The target is a YchJ-like middle NTF2-like domain-containing protein from Syntrophotalea acetylenica, possibly just one domain of it. Its site spans helices, strands and the C-terminal tail, and mixes aromatic, aliphatic and charged side chains. The binder is a 67-residue minibinder. All structures and binding effects described here come from computation, not measurement.

Target sequence: MADNSGKNAHMLQEAAQLVLNRCEAFRRNDFRFIFSTYHKDAPFLQAFATCEEYLQYARQHLQGAFRILSCRVIGMRSVAGDEAQVLFCLEVACSGVVQSTVELACIRRVGEKLHYHSGAKRNLSEFSGRVENITFEDFLDSDSLLFF

Starting binder: MSKAENLKKILKKLGIEITPEIENMTADELLSEIEKILEEGDEEAEQIIAGYGPRAYAWVMAEIDKR

Structure prediction before any mutation:
Amino acid sequence: MADNSGKNAHMLQEAAQLVLNRCEAFRRNDFRFIFSTYHKDAPFLQAFATCEEYLQYARQHLQGAFRILSCRVIGMRSVAGDEAQVLFCLEVACSGVVQSTVELACIRRVGEKLHYHSGAKRNLSEFSGRVENITFEDFLDSDSLLFF
Amino acid sequence: MSKAENLKKILKKLGIEITPEIENMTADELLSEIEKILEEGDEEAEQIIAGYGPRAYAWVMAEIDKR
């Protein structure tokens, strides 16, 4: 492993900030920011041929569909190479029902910038303890994960 | 990370056993199964999907609409 602990701490802070910035962008319906911060190889983006196609999807299916109540980073870690993982909890009101999702976001550096690649998702109701006790190991079972 | 893998996981969350038949279904076949469950008027099914985030629900509905 490279001995770059100070640079890794910087990367992790940037990754956490990217997650928070994307949550705020969803709150404001700033879908150009969402599109521009996806990694080009992001699995979700493979469904859209162009930015305009993504924007049309977002306006139709995301805008007005939910209200983000909170976004809380639980943990961060570096993975080999230029990848960071950010564990966060998202509280959302949808159709009058409030639910919480826990996501492990995979974020990759390309050049000088970090990009959101994908996120494995679980419902907070799948956990019996405090949200602070949720760990990266809780996302190892691929059979229980949804990726977007 | 494939569309079919996400859809099978959604079916599992909806209480459907992933049999070998379901394991081998195409994305379109999996979407048809999810659509049938949603059409049965089961508001619980919609909220189960929404519990993995509004993007998950929106994505499922968009994929159904494309067919």
């Amino acid at each position: 492993m490279a001995d770059n602990s100070g640079k890794n701490a910087h990367m992790l802070q940037e990754a956490a900030q990217l997650v928070l910035n994307r949550c705020e962008a969803f709150r404001r319906n700033d879908f150009r920011f969402i599109f521009s911060t996806y990694h080009k190889d992001a699995p979700f983006l493979q469904a859209f041929a162009t930015c305009e196609e993504y924007l049309q999807y977002a306006r139709q299916h995301l805008q007005g569909a939910f209200r983000i109540l909170s976004c809380r980073v639980i943990g961060m870690r570096s993975v080999a190479g230029d990848e960071a993982q950010v564990l966060f909890c998202l509280e959302v009101a949808c159709s009058g029902v409030v639910q919480s999702t826990v996501e492990l976001a995979c974020i990759r550096r390309v050049g000088e910038k970090l990009h959101y690649h994908s996120g494995a998702k679980r419902n907070l109701s799948e956990f019996s303890g405090r949200v602070e006790n949720i760990t990266f190991e809780d996302f190892l079972d691929s059979d229980s994960l949804l990726f977007f | 990370m494939s569309k079919a893998e996400n859809l099978k996981k959604i079916l599992k969350k909806l209480g459907i056993e992933i049999t070998p038949e379901i394991e081998n279904m195409t994305a379109d076949e999996l979407l048809s199964e999810i659509e049938k469950i949603l059409e049965e008027g089961d508001e619980e099914a919609e909220q189960i999907i929404a519990g993995y985030g509004p993007r998950a629900y929106a994505w499922v509905m968009a994929e159904i609409d494309k067919r």

At the start, the binder's helix 1 lies along the target's tail, helix 4 meets its strands, and helix 5 rests among its aromatic residues. Each design makes its replacements in the running best and is compared with it. Residues belong to the binder unless marked as the target's.

The first design is G51Y, in helix 4, where the glycine backbone hydrogen-bonds to target N123. For this binder, G51Y is predicted to hinder binding. The tyrosine keeps that bond, touches target N123 and E126, and hydrogen-bonds to E126. However, N6, K9 and Q47 lose hydrogen bonds to the target, which suggests that making room for the ring shifts the binder.

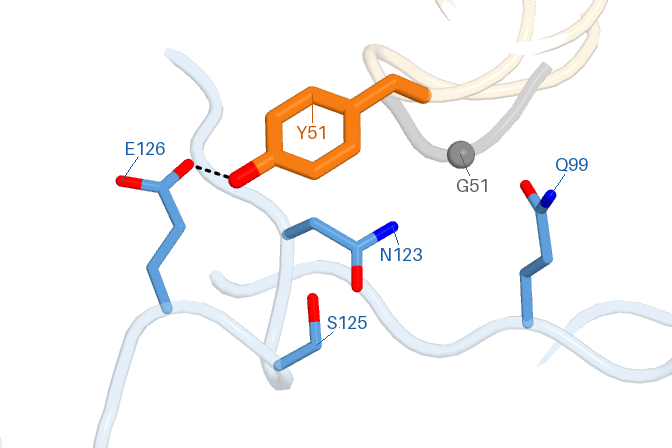
G51Y with target Q99, N123 and E126, showing the old side chain in gray, the new one in orange and target residues in blue. Dashes in these pictures mark polar contacts in a single prediction; a bond that most other predictions lack is treated as absent in the text.

In N6F+Y52D, the original N6 touches target F147 and hydrogen-bonds to its backbone, while Y52 lies against target R122, N123, E126 and L146 and hydrogen-bonds to E126. If N6F+Y52D is made, the binder is expected to bind the target far worse. It can no longer be placed reliably. Phenylalanine cannot make the asparagine's side-chain bond, and aspartate would put a negative charge near target E126, so either could be responsible.

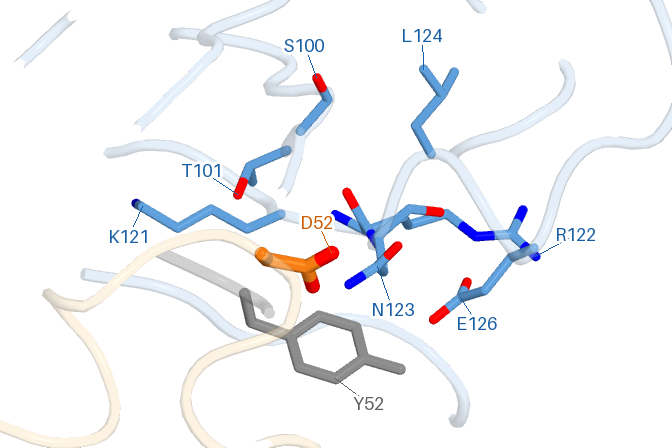
Y52D laid onto the earlier design's pose, with target R122, N123 and E126.

P54K changes a helix 5 proline that sits against target F66 and V92. Here is the prediction for P54K: binding is sharply down. No dependable bound arrangement emerges. A likely reason is that this greasy patch offers a lysine's charge no partner.

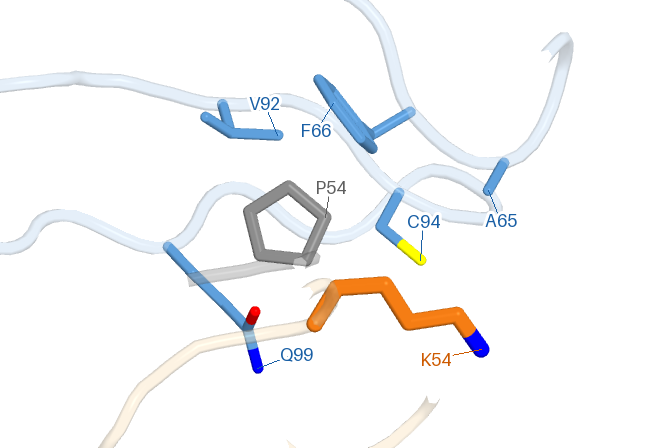
P54K with target F66, V92 and C94.

Y52W+G53S replaces the tyrosine bonded to target E126 and the loop glycine after it, which grazes target T101. For this binder, the pair hinders computed binding. W52 touches target K121, N123 and L146 and bonds to the K121 backbone, and S53 also touches K121. The bond from position 52 to target E126 is gone, as is the one from G51 to target N123. These losses may explain the result, though neither replacement is isolated.

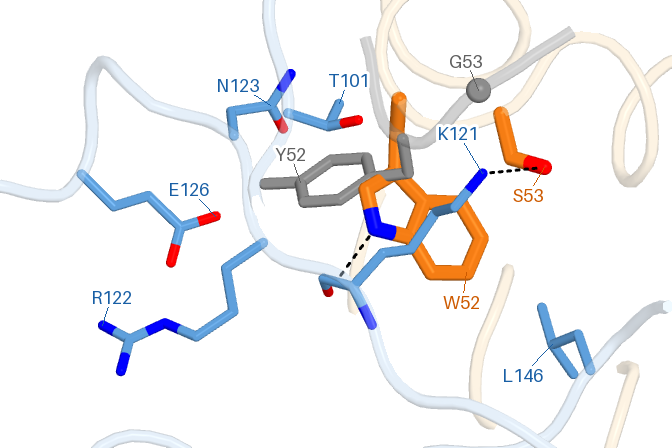
Y52W+G53S with target T101, K121, N123, E126 and L146.

Next is G51S+R55P+W59L. G51 bonds to target N123, and W59 rests against target F44 and F148. R55 touches target F26 and forms a salt bridge with E103, close to the target's positive R22 and K121. With these replacements, the binder is predicted to bind worse. S51 bonds to target T101 instead, P55 touches target F26 and F44, and L59 keeps the tryptophan's partners. The salt bridge disappears and Q47 loses its bonds to target Q99, so the cost may be spread over several positions.

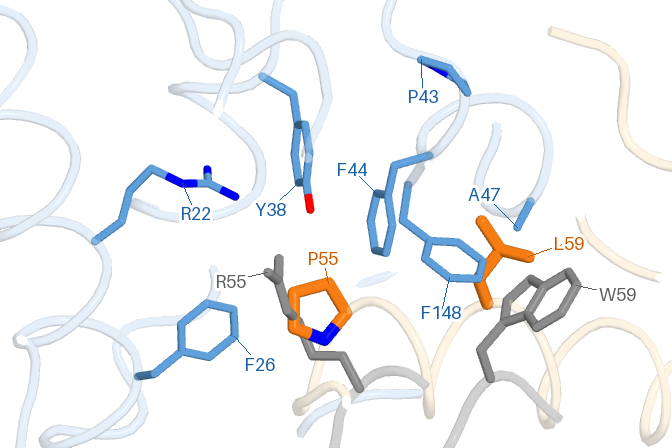
R55P+W59L with target R22, F26, F44 and F148.

In K9N+M25W+A27D, only the lysine starts at the interface, bonding to the backbone of target S142 and L145 and touching D143, L145 and L146. The computed call for K9N+M25W+A27D: binding is up. N9 keeps the bond to target L145, while W25 and D27 make no lasting target contact. Elsewhere, K12 bonds to the backbone of target D143, and Q47 and A50 engage target C94. The binder may be seated better, but no single replacement can be credited. This design becomes the running best.

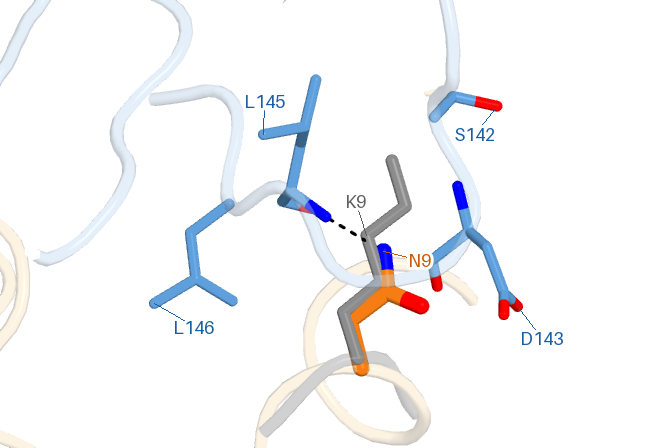
K9N with target S142, D143, L145 and L146.

K66E reverses a charge at the end of helix 5, where the lysine only brushes target A47. For this binder, K66E is predicted to hinder binding. The glutamate has no steady partner, and small shifts around P54 and R55 do little to explain the drop. A negative charge may be unwelcome at this edge, which includes target E53.

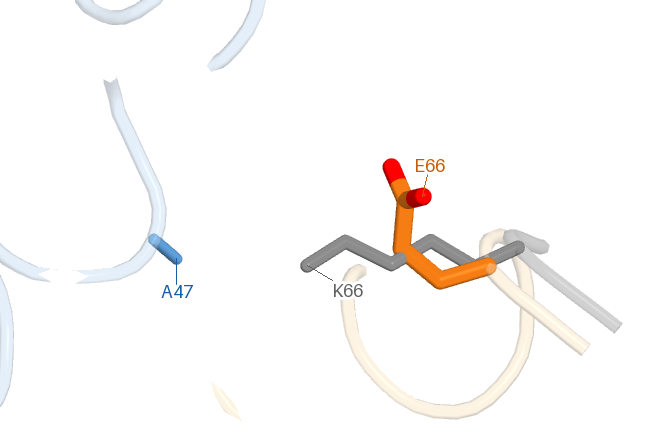
K66E with target A47.

Y57F removes the hydroxyl from a helix 5 tyrosine that leans on target F66. If Y57F is made, the binder is expected to bind worse. F57 makes no steady target contact, and K12 and A50 lose their recently gained links to target D143 and C94. The contacts do not show why so small a change has this reach.

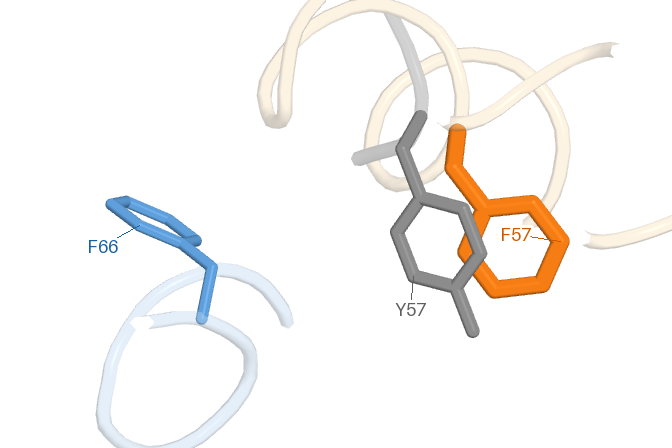
Binder Y57F with target F66.

G53Q+A58H+A62S enlarges three small residues. In the running best, the G53 backbone bonds to target T101, A58 touches target Y57 and L62, and A62 has no steady partner. The prediction here is that binding is far down. The complex has no trustworthy arrangement. Crowding at position 53 or 58 is plausible, but their effects cannot be separated.

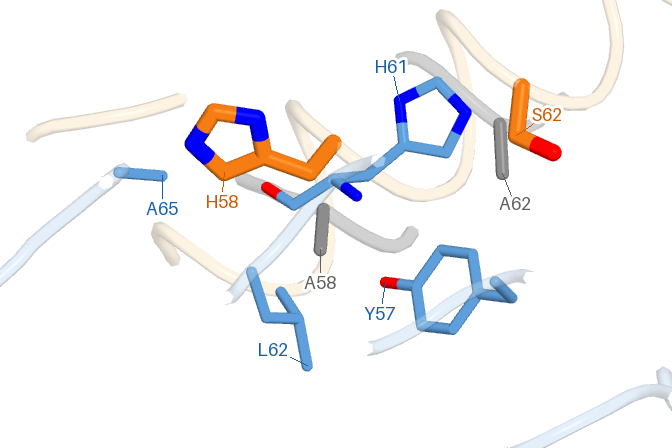
A58H+A62S with target Y57, H61 and L62.

In Q47E+G51S+R55Y, the original Q47 bonds to target C94 and Q99 and touches V97, G51 bonds to target T101 and N123, and R55 pairs with target E103. For this binder, the combination greatly hinders predicted binding. Where the binder sits becomes uncertain. Glutamate cannot donate a hydrogen bond as glutamine does, serine may crowd the strands, and tyrosine gives up the salt bridge. Any of these could contribute.

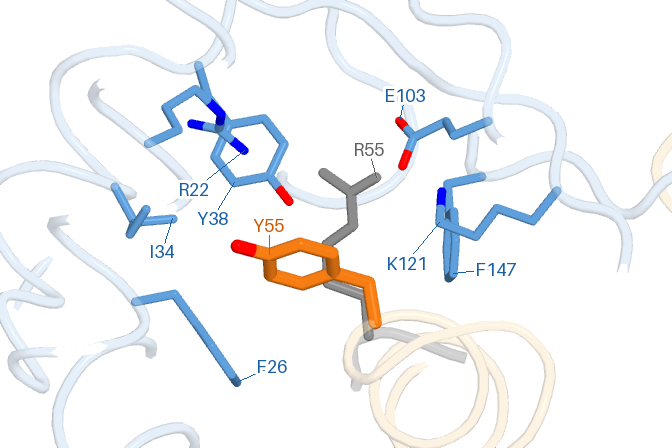
R55Y with target R22, F26, E103 and K121.

Q47K+A58S changes the glutamine beside target C94, V97 and Q99 and the alanine against target Y57 and L62. If both are made, the binder is expected to bind far worse. K47 only skims target Q99, S58 keeps just target L62, and N6 and N9 lose their bonds to target F147 and L145. Losing the grip on the strands seems a likely cause, though the serine may share the blame.

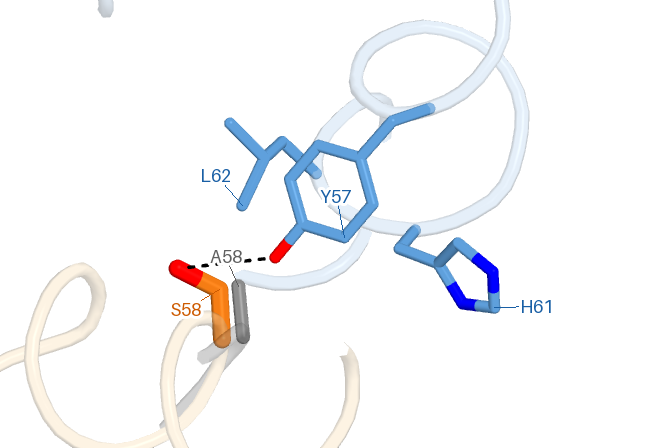
A58S with target Y57, H61 and L62.

R55E reverses the charge of the arginine that pairs with target E103 near R22 and K121. Here is the computed call for R55E: binding is strongly up. E55 forms salt bridges with target R22 and K121, hydrogen-bonds to target Y38 and Y116, and touches target F44. The pocket's positive groups and tyrosine hydroxyls appear to suit a carboxylate well enough to outweigh repulsion from target E103. The arginine's salt bridge was thus a poor guide to the pocket as a whole. R55E joins the running best.

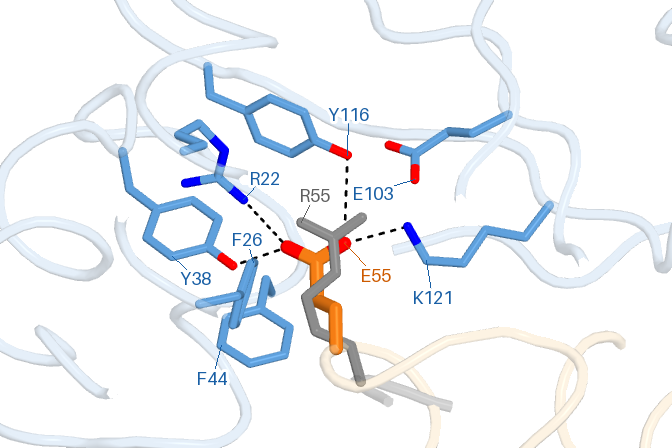
R55E with target R22, Y38, F44, E103, Y116 and K121.

Y52M replaces the ring that now touches target K121, R122, N123 and L146 and bonds to E126. For this binder, Y52M is predicted to hinder binding. Methionine keeps most of those neighbors but loses target K121 and the bond to E126. As with tryptophan earlier, nonpolar bulk seems an incomplete substitute for a ring carrying a well-placed hydroxyl.

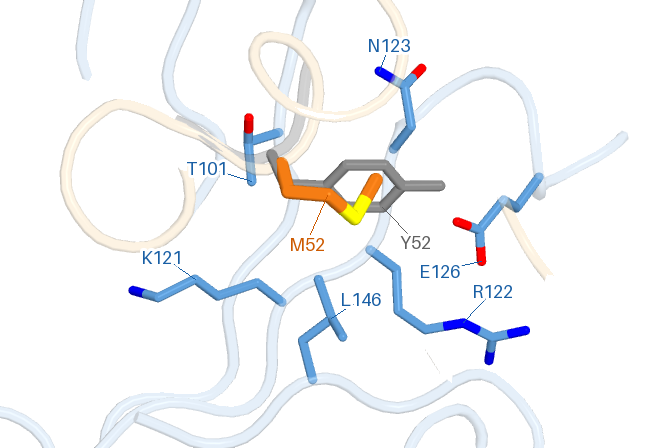
Y52M with target K121, R122, N123, E126 and L146.

In P54V+E55T+K66S, the proline starts among target F26, L62, F66 and L90, the glutamate pairs with target R22 and K121, and the lysine bonds to the backbone of target A47. With these replacements, the binder is expected to bind far worse. V54 keeps only target F66, T55 touches target F26 and L62, and S66 has no steady partner. Losing the glutamate's polar network probably matters, alongside thinner packing at position 54.

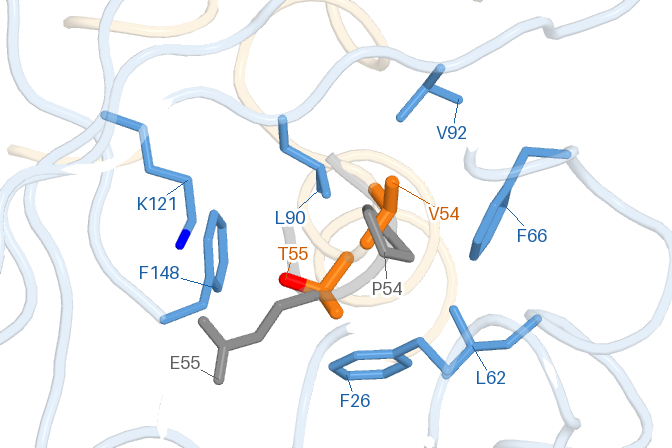
P54V+E55T with target F26, L62, F66, L90 and K121.

P54Q+E63Q changes the same proline and a glutamate that makes faint contact with target A47. The prediction for P54Q+E63Q: binding is about flat. Q54 lies against target F26 and F66, Q63 rests on target A47, and A58 gains target F44 and F48, while G53 loses its bond to target T101. Gains and losses may cancel, and the patch seems to accept neutral glutamine more readily than lysine. The running best is unchanged.

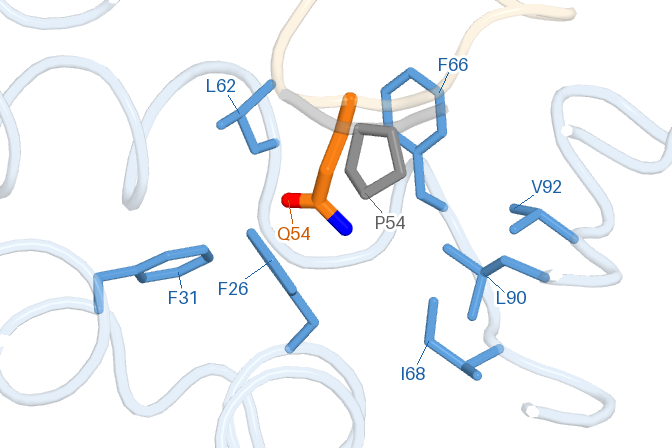
P54Q with target F26, L62, F66 and L90.

In Q47L+Y57V, the glutamine starts against target C94 and V97, with bonds to C94 and Q99, and the tyrosine touches target H61, L62 and F66. For this binder, Q47L+Y57V is predicted to help binding. L47 keeps the contacts with target C94 and V97 and its backbone bond to Q99. V57 stays against target L62 and F66, and D65 gains a bond to target Y57. Compact nonpolar side chains may suit both surfaces, although neither replacement is tested alone. Both enter the running best.

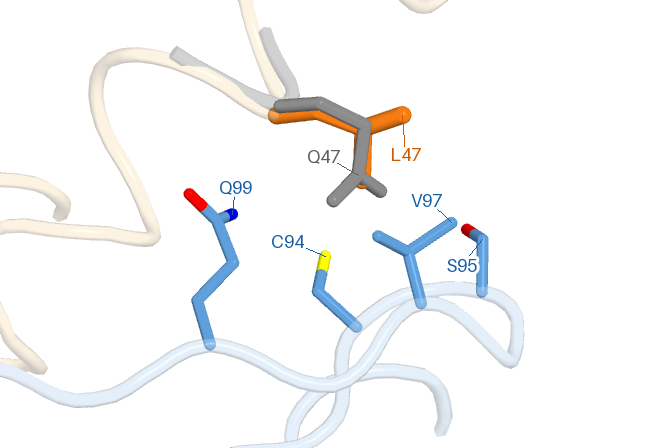
Q47L with target C94, V97 and Q99.

The best design overall carries K9N+M25W+A27D+Q47L+R55E+Y57V. It is predicted to bind far better than the start, and its interface is modelled with confidence.

Final binder: MSKAENLKNILKKLGIEITPEIENWTDDELLSEIEKILEEGDEEAELIIAGYGPEAVAWVMAEIDKR

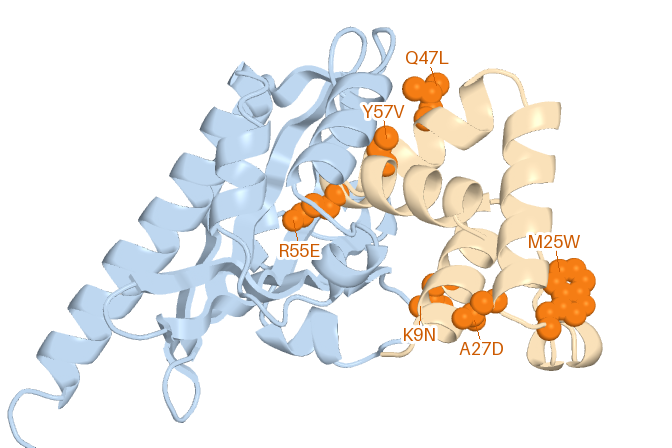
The final complex, with the target in pale blue, the binder in pale orange and side chains that differ from the start as orange spheres.

The predictions most clearly favor glutamate at binder position 55, facing target R22, K121, Y38 and Y116. They also favor tyrosine at 52, reaching target E126, with glycines at 51 and 53 whose backbones bond to the strands. Position 54 suits an uncharged residue against target F26 and F66, with proline retained and glutamine apparently tolerated. Leucine at 47 and valine at 57 are favored as a pair, on the nonpolar surfaces of target C94 and V97 and of L62 and F66. In the final model, N6, N9 and K13 hydrogen-bond to the backbone of the target's tail, and W59 covers target F44 and F148, though none of these is tested alone.

The predictions argue against a bulky ring at 51, methionine at 52, lysine at 54, phenylalanine at 57 and glutamate at 66. Charges at 47 and larger residues at 53 or 58 also look unfavorable, though that evidence comes only from combined replacements.